A minibinder for a DUF1027 domain-containing protein from Clostridium sp.

The binder covers a surface of the Clostridium sp. DUF1027 domain-containing protein that is built from short helical stretches, a strand and several loops. Tyrosines, isoleucines and leucines lie there among asparagines and positively charged arginines and lysines.

Target sequence: MKDIIVLNDKKYKIIDNYGNCIKIEEIESFLTSYFDIYDYICGDYAYDRLRLKGFCDKENKNLNKINDIKGYEKYISDLCSYKCKHFLLKKEKTK

Starting binder, 92 residues: GDDFVKTLRYRIPKKFVEEFQAEAMAYHRIYPGGMEISINGEPVSPNQTLTFDPDDGDFVDFTIRLSPSLDEEIREAVRVELERMAKALRKQ

Here is the predicted structure of the unmutated complex.
Amino acid sequence: MKDIIVLNDKKYKIIDNYGNCIKIEEIESFLTSYFDIYDYICGDYAYDRLRLKGFCDKENKNLNKINDIKGYEKYISDLCSYKCKHFLLKKEKTK
Amino acid sequence: GDDFVKTLRYRIPKKFVEEFQAEAMAYHRIYPGGMEISINGEPVSPNQTLTFDPDDGDFVDFTIRLSPSLDEEIREAVRVELERMAKALRKQ
Repeated sequence: MKDIIVLNDKKYKIIDNYGNCIKIEEIESFLTSYFDIYDYICGDYAYDRLRLKGFCDKENKNLNKINDIKGYEKYISDLCSYKCKHFLLKKEKTK
Repeated sequence: GDDFVKTLRYRIPKKFVEEFQAEAMAYHRIYPGGMEISINGEPVSPNQTLTFDPDDGDFVDFTIRLSPSLDEEIREAVRVELERMAKALRKQ
């Protein structure tokens, strides 16, 4: 199984891919500069179209109570109450 | 008194309104009763689908009212995230 993908010339590790729903070109079309500060990109299809949300590791200077990666499972549970397709990508660090 | 302690206002380019709305509505669903969202002056529900007249100008006005029932840290985090998103979308 391939566990690394490239989005907009940056490498991401696939952490979750429920329903095998990762479509690179689709994600790239939604992946604006807004997401540059996050360590993770979460995607879901709870409302039949892709929605993205960013999350931070605890070391991120932009960490706050609503973007902490510890909240990822609750976020998905609240929005994907019945097995909706979703994924979690972790940005690979660069020097 | 007023059930809302903070009002946030954003002008969002029309072509990015779905992205901004999706973010704000996610918070609305996660914190029920904690916020009220209005678009161009009209209150919206969390799952409402919107269409916009293409001749109605290039921007949509969001008003987001935050309830004192939300913890102050949550209110500030929501404000920070939405402000940062609005700034990024206006620069595109």

The binder's first helix meets target Tyr34, Tyr47, Arg49, Arg51, Ile66, Tyr75 and Leu79. Its second helix runs from the target loop holding Asn64 to Asn67 across to target Tyr34, Ile37 and Tyr38. All structures here are predicted, and every outcome is a computed score of the interface, untested by experiment. Each variant is made from the best design so far, called the working design, and compared with it. Swaps are always in the binder.

Variant 1. Arg29Gly removes a first-helix side chain that rests against target Tyr47 and Leu79, with its positive charge near target Arg51. The variant is level with the working design by the score and is not kept. Glycine only grazes Leu79. Relief from charge repulsion may offset the lost packing.

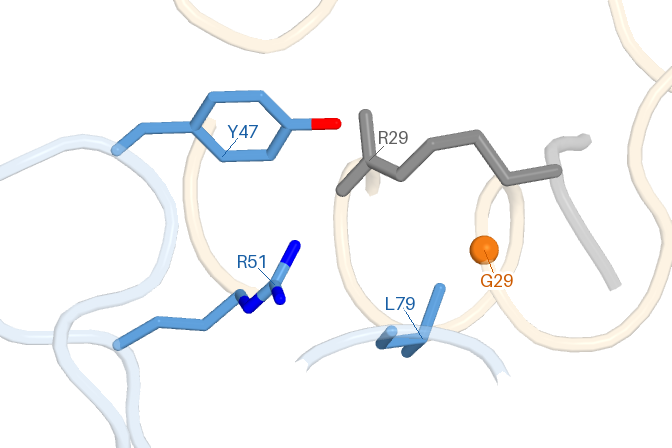
Arg29Gly near target Tyr47, Arg51 and Leu79, with the old side chain in gray, the new one in orange and target residues in blue. These views use one predicted model apiece and draw its polar contacts as dashes; the description keeps to bonds found in a majority of the models.

Variant 2. Ile30Val trims one carbon from a first-helix residue that leans on target Tyr75. By the score, little changes, and Ile30 stays. Valine hardly reaches the tyrosine, which suggests that this contact can loosen at little cost.

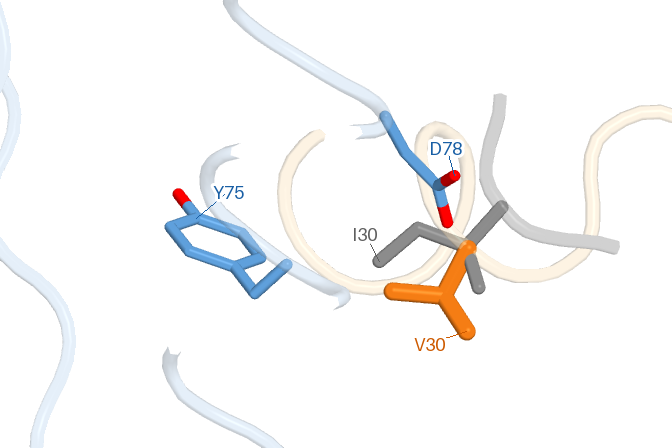
Ile30Val beside target Tyr75 and Asp78.

Variant 3. In the second helix, Glu81Asp shortens an acid that hydrogen bonds to target Tyr34, Tyr38, Asn64 and Asn67. The two designs score about alike, so the glutamate remains. Aspartate loses those bonds and merely brushes target Tyr34, Tyr38 and Ile66. The contacts do not explain why losing such a network costs so little.

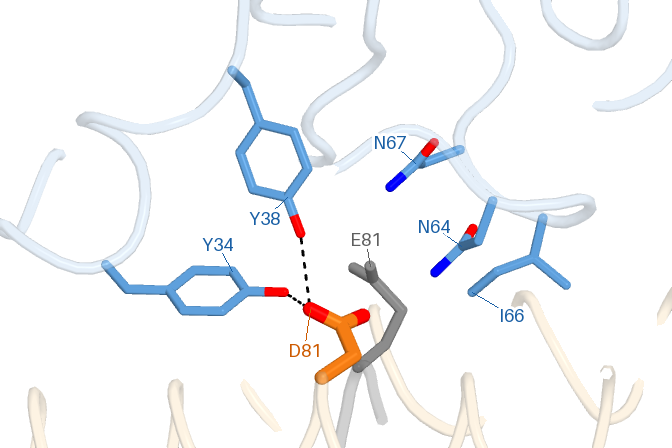
Glu81Asp among target Tyr34, Tyr38, Asn64, Ile66 and Asn67.

Variant 4. Ala88Val enlarges a residue late in the second helix that sits against target Tyr34. This variant is superior by the score and becomes the working design. Valine touches target Ser33 as well as Tyr34, while binder Gln92 leaves target Thr32. The two added methyl groups probably cover more of this short target helix than alanine can.

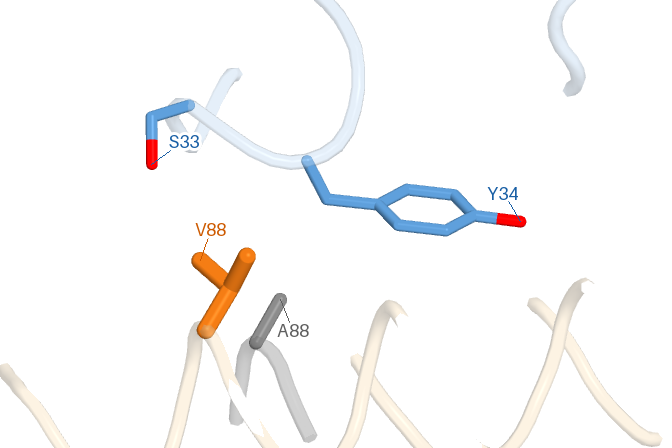
Ala88Val next to target Ser33 and Tyr34.

Variant 5. Arg29Tyr puts a neutral aromatic ring in the first helix. In the current model, the arginine forms a salt bridge with target Asp44 and lies against target Tyr47, Leu79 and the like-charged Arg51. The score is essentially unchanged, and the swap is set aside. Tyrosine keeps contact with Tyr47 and Leu79 and hydrogen bonds to Tyr47. Removing the charge gives up an attraction along with a repulsion, which may leave the balance even.

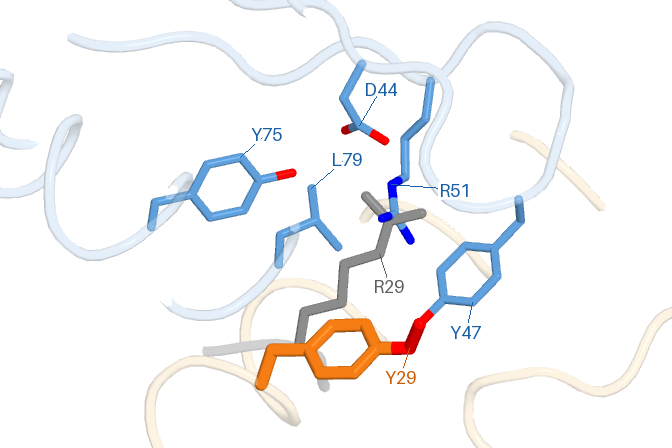
Arg29Tyr with target Asp44, Tyr47, Arg51, Tyr75 and Leu79.

Variant 6. Arg29Ser places a small polar residue where the arginine meets target Asp44, Tyr47, Arg51 and Leu79. Neither design is superior by the score, so the working design stands. Serine makes only glancing contact with target Arg51, Asp78 and Leu79, and binder Val88 loses target Ser33. Together, glycine, tyrosine and serine suggest that the arginine brings little net benefit.

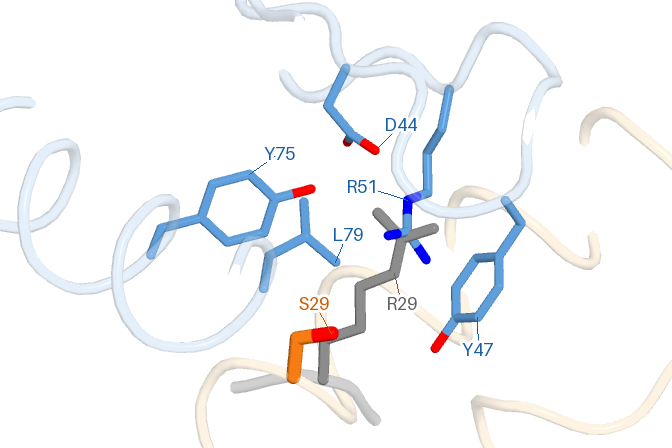
Arg29Ser with target Asp44, Tyr47, Arg51, Tyr75 and Leu79.

Variant 7. Ala26Ile adds a branched hydrocarbon side chain to the first helix, where alanine scarcely reaches target Lys53 and Tyr75. By the score the variant is superior, and Ile26 is carried forward. Isoleucine settles against target Arg51, Lys53 and Tyr75, although binder Val78 loses its contact with target Ile66. It likely fills spare room at the interface. Arginine and lysine have long hydrocarbon stems beneath their charged tips, so they can line a nonpolar pocket together with a tyrosine ring.

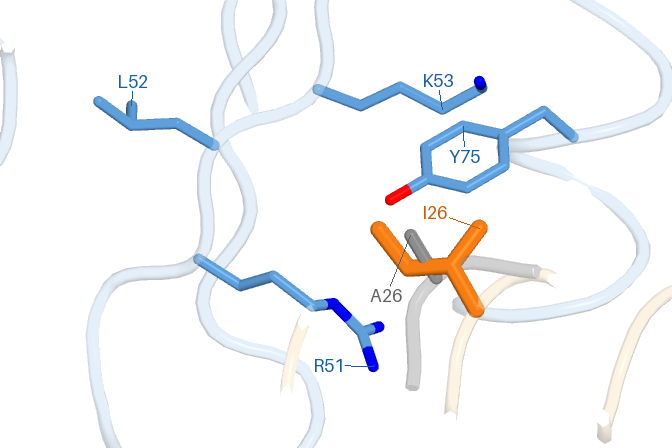
Ala26Ile facing target Arg51, Leu52, Lys53 and Tyr75.

Variant 8. Ile74Tyr and Arg84Phe bring two aromatic rings into the second helix. Binder Ile74 lies along target Lys65, while binder Arg84 rests on target Tyr34 and Ile37 and hydrogen bonds to target Tyr38 and the backbone of Tyr34. The pair is inferior by the score and is dropped. The new tyrosine touches target Ile66 instead of Lys65, and the phenylalanine keeps the arginine's packing partners without its hydrogen bonds. Elsewhere, binder Tyr31 loses Ile66 and binder Gln92 gains a hydrogen bond to target Ser33. The missing arginine bonds are a plausible cause, but the effects of the two swaps cannot be separated.

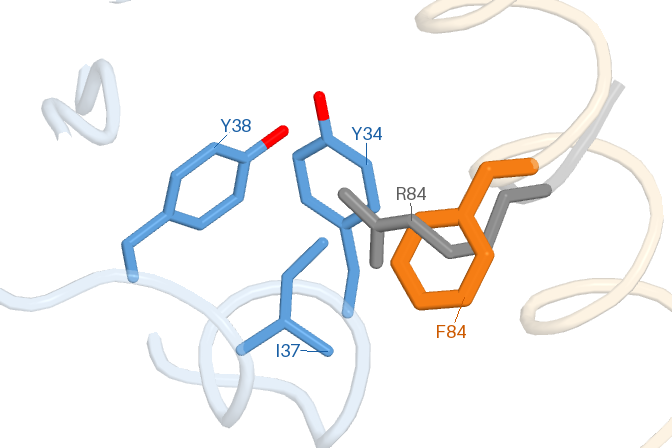
Arg84Phe beside target Tyr34, Ile37 and Tyr38.

Variant 9. Glu23Ile replaces a first-helix acid that both touches target Tyr34 and hydrogen bonds to it. The result is inferior by the score, so Glu23 stays. Isoleucine still contacts the tyrosine, but its side chain cannot accept a hydrogen bond. Tyr34 appears to need a polar partner here as well as cover.

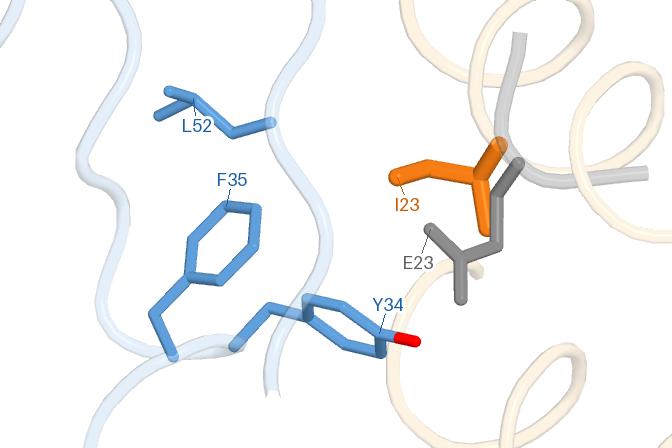
Glu23Ile near target Tyr34, Phe35 and Leu52.

Variant 10. Thr51Asp adds a negative charge at a binder loop position with no lasting contact with the target. The score stays about where it was, and threonine is retained. Aspartate finds no steady partner either, so the position is probably too far from the interface to matter.

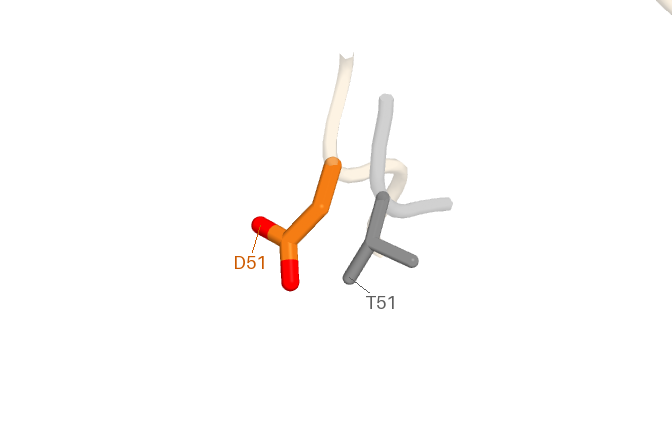
Thr51Asp, with no target residue near enough to be drawn.

Variant 11. Arg84Leu and Met85Ala alter neighbors in the second helix. Both original residues lie against target Tyr34, and the arginine also touches target Ile37 and hydrogen bonds to target Tyr38 and the Tyr34 backbone. This variant is far inferior by the score and is discarded. The prediction cannot place the binder reliably, so no new contacts can be read. Stripping two partners from Tyr34 may undo an anchor of the interface, though each swap's share is unknown.

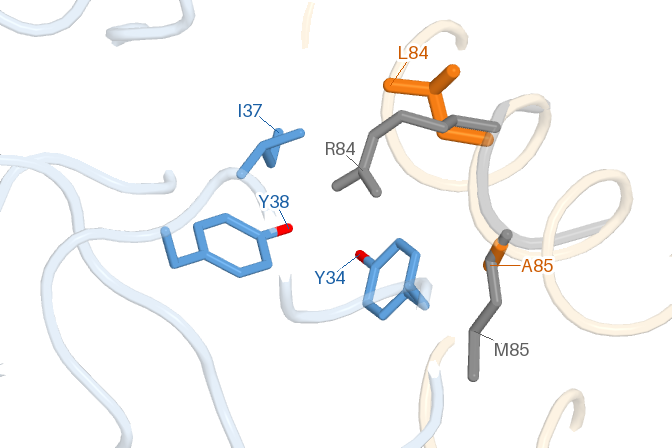
Arg84Leu and Met85Ala, laid onto the earlier design's pose, with target Tyr34, Ile37 and Tyr38.

Variant 12. Asn47Asp turns an amide into an acid in a binder loop, at a residue that now only skims target Tyr47. The variant is comparable by the score and is not adopted. Aspartate skims the same ring, and so faint a contact is probably indifferent to the charge.

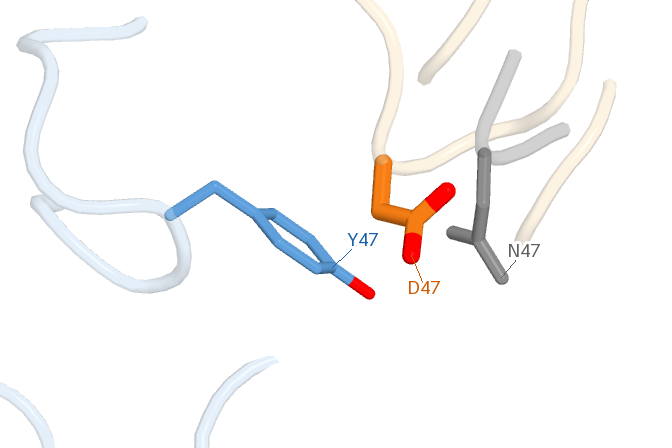
Binder swap Asn47Asp beside target Tyr47.

Variant 13. Arg84Gln changes only the second-helix arginine that engages target Tyr34, Ile37 and Tyr38, making it shorter and neutral but still polar. By the score, the variant is inferior by a wide margin, and Arg84 stays. Glutamine makes neither hydrogen bond and has just fleeting contact with target Tyr34, Ile37 and Asn62. This single swap isolates the position: polarity alone seems insufficient, and the site likely needs arginine's reach and its several hydrogen bond donors.

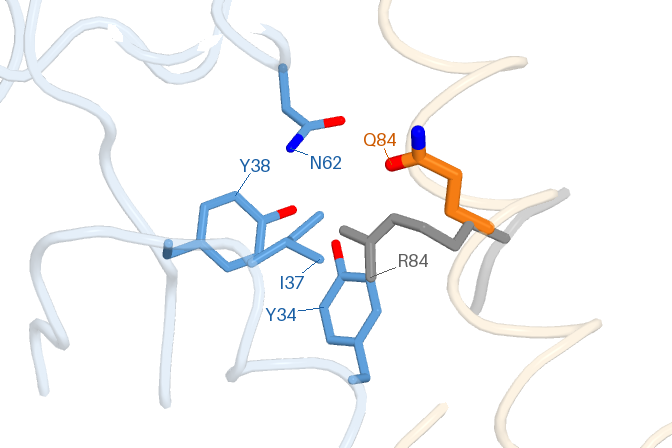
Arg84Gln with target Tyr34, Ile37, Tyr38 and Asn62.

Variant 14. Tyr31Glu comes together with Arg84Leu. Binder Tyr31, in the loop after the first helix, leans on target Ile66, and the arginine holds its place at target Tyr34, Ile37 and Tyr38. The combination is far inferior by the score and is rejected. Glu31 has no steady target contact, while leucine touches Tyr34 and Ile37 without hydrogen bonding, and binder Glu81 gains packing against Tyr38. Given the glutamine result, losing the arginine could account for the drop, though Tyr31Glu may contribute.

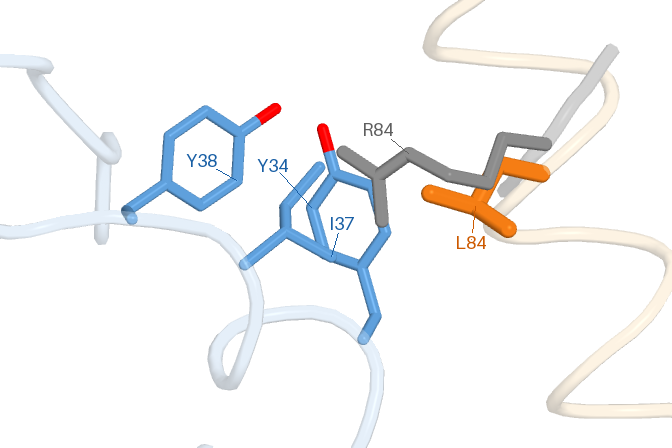
Arg84Leu near target Tyr34, Ile37 and Tyr38.

Variant 15. Tyr27Phe removes the hydroxyl from a first-helix ring that rests on target Ile66. The swap proves inferior by the score, and the tyrosine is kept. Phenylalanine still rests on Ile66. Farther off, binder Glu18 loses its salt bridge to target Arg49, and binder Arg29 gains one to target Asp44. The local contacts do not explain the result, though the hydroxyl may help set how the helix lies on the target.

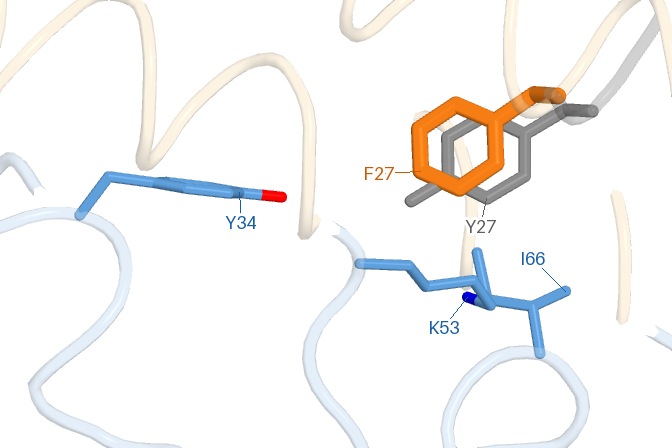
Tyr27Phe among target Tyr34, Lys53 and Ile66.

Variant 16. Arg29Glu reverses a charge in the first helix, and Tyr31Asn shrinks the loop residue that touches target Ile66. At this stage the arginine hydrogen bonds to target Tyr47, lies against it and target Leu79, and sits close to target Arg51. The variant is superior by the score, and both swaps enter the working design. Glutamate preserves the Tyr47 and Leu79 contacts and forms a salt bridge with Arg51, while Asn31 has no steady target partner. Binder Tyr27 also gains a hydrogen bond to target Tyr34, and binder Ile30 now reaches Ile66 and Leu79. Turning repulsion into attraction is a likely reason, and would fit the lack of gain from uncharged residues at position 29. Neither swap is tested alone, however, so the credit belongs to the pair.

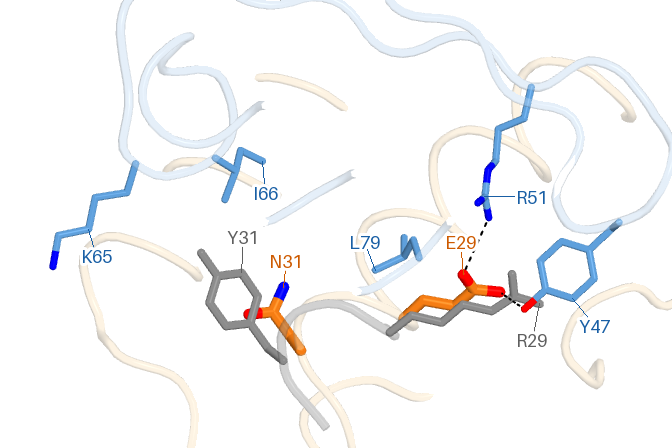
Arg29Glu and Tyr31Asn with target Tyr47, Arg51, Lys65, Ile66 and Leu79.

Variant 17. Met85Leu exchanges a flexible second-helix side chain lying on target Tyr34 for a branched one. The score shows no clear difference, and methionine stays. Leucine covers the same tyrosine, although binder Val88 loses target Ser33. Either nonpolar side chain seems able to serve here.

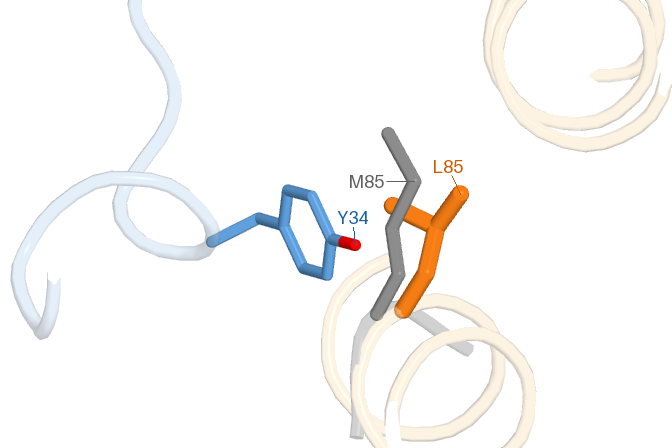
Met85Leu beside target Tyr34.

The best design overall is variant 16, which carries Ala26Ile, Arg29Glu, Tyr31Asn and Ala88Val. It is far superior to the starting binder by the score, and its interface is predicted with confidence.

Final binder: GDDFVKTLRYRIPKKFVEEFQAEAMIYHEINPGGMEISINGEPVSPNQTLTFDPDDGDFVDFTIRLSPSLDEEIREAVRVELERMAKVLRKQ

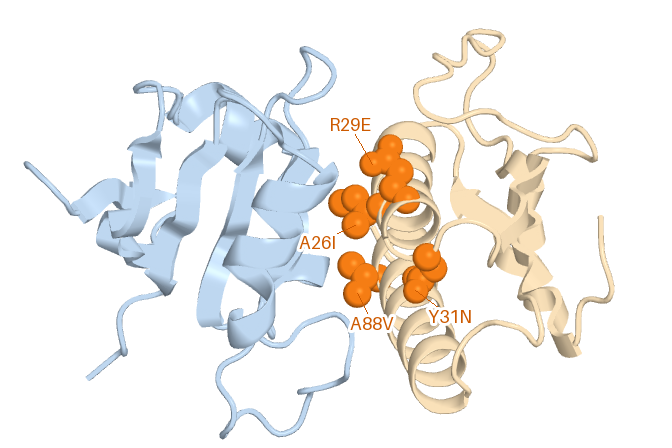
The whole final complex, with the target in pale blue, the binder in pale orange and the side chains that differ from the start as orange spheres.

The predictions favor a binder that surrounds target Tyr34 with both hydrogen bonds and nonpolar cover. The clearest need is arginine at binder position 84, reaching target Tyr38 and the Tyr34 backbone. Binder Glu23 and Tyr27 add polar partners, while valine at 88 and methionine or leucine at 85 supply the cover. Binder Glu81 makes a broad hydrogen bond network, yet aspartate scores about as well.

Around target Arg51, Lys53 and Tyr75, the predictions favor isoleucine over alanine at binder position 26, and an acid at 29, tested only alongside asparagine at 31. Binder Glu18 pairs with target Arg49, and binder Asp71 and Glu73 with target Lys65, though no swap probes these acids directly. Binder positions 30, 47 and 51 tolerate the modest changes tried. The changes to avoid, for predicted binding, are those that strip hydrogen bonding groups from binder positions 23 and 27 and, above all, those that replace Arg84, even when the new side chain still fits against the target.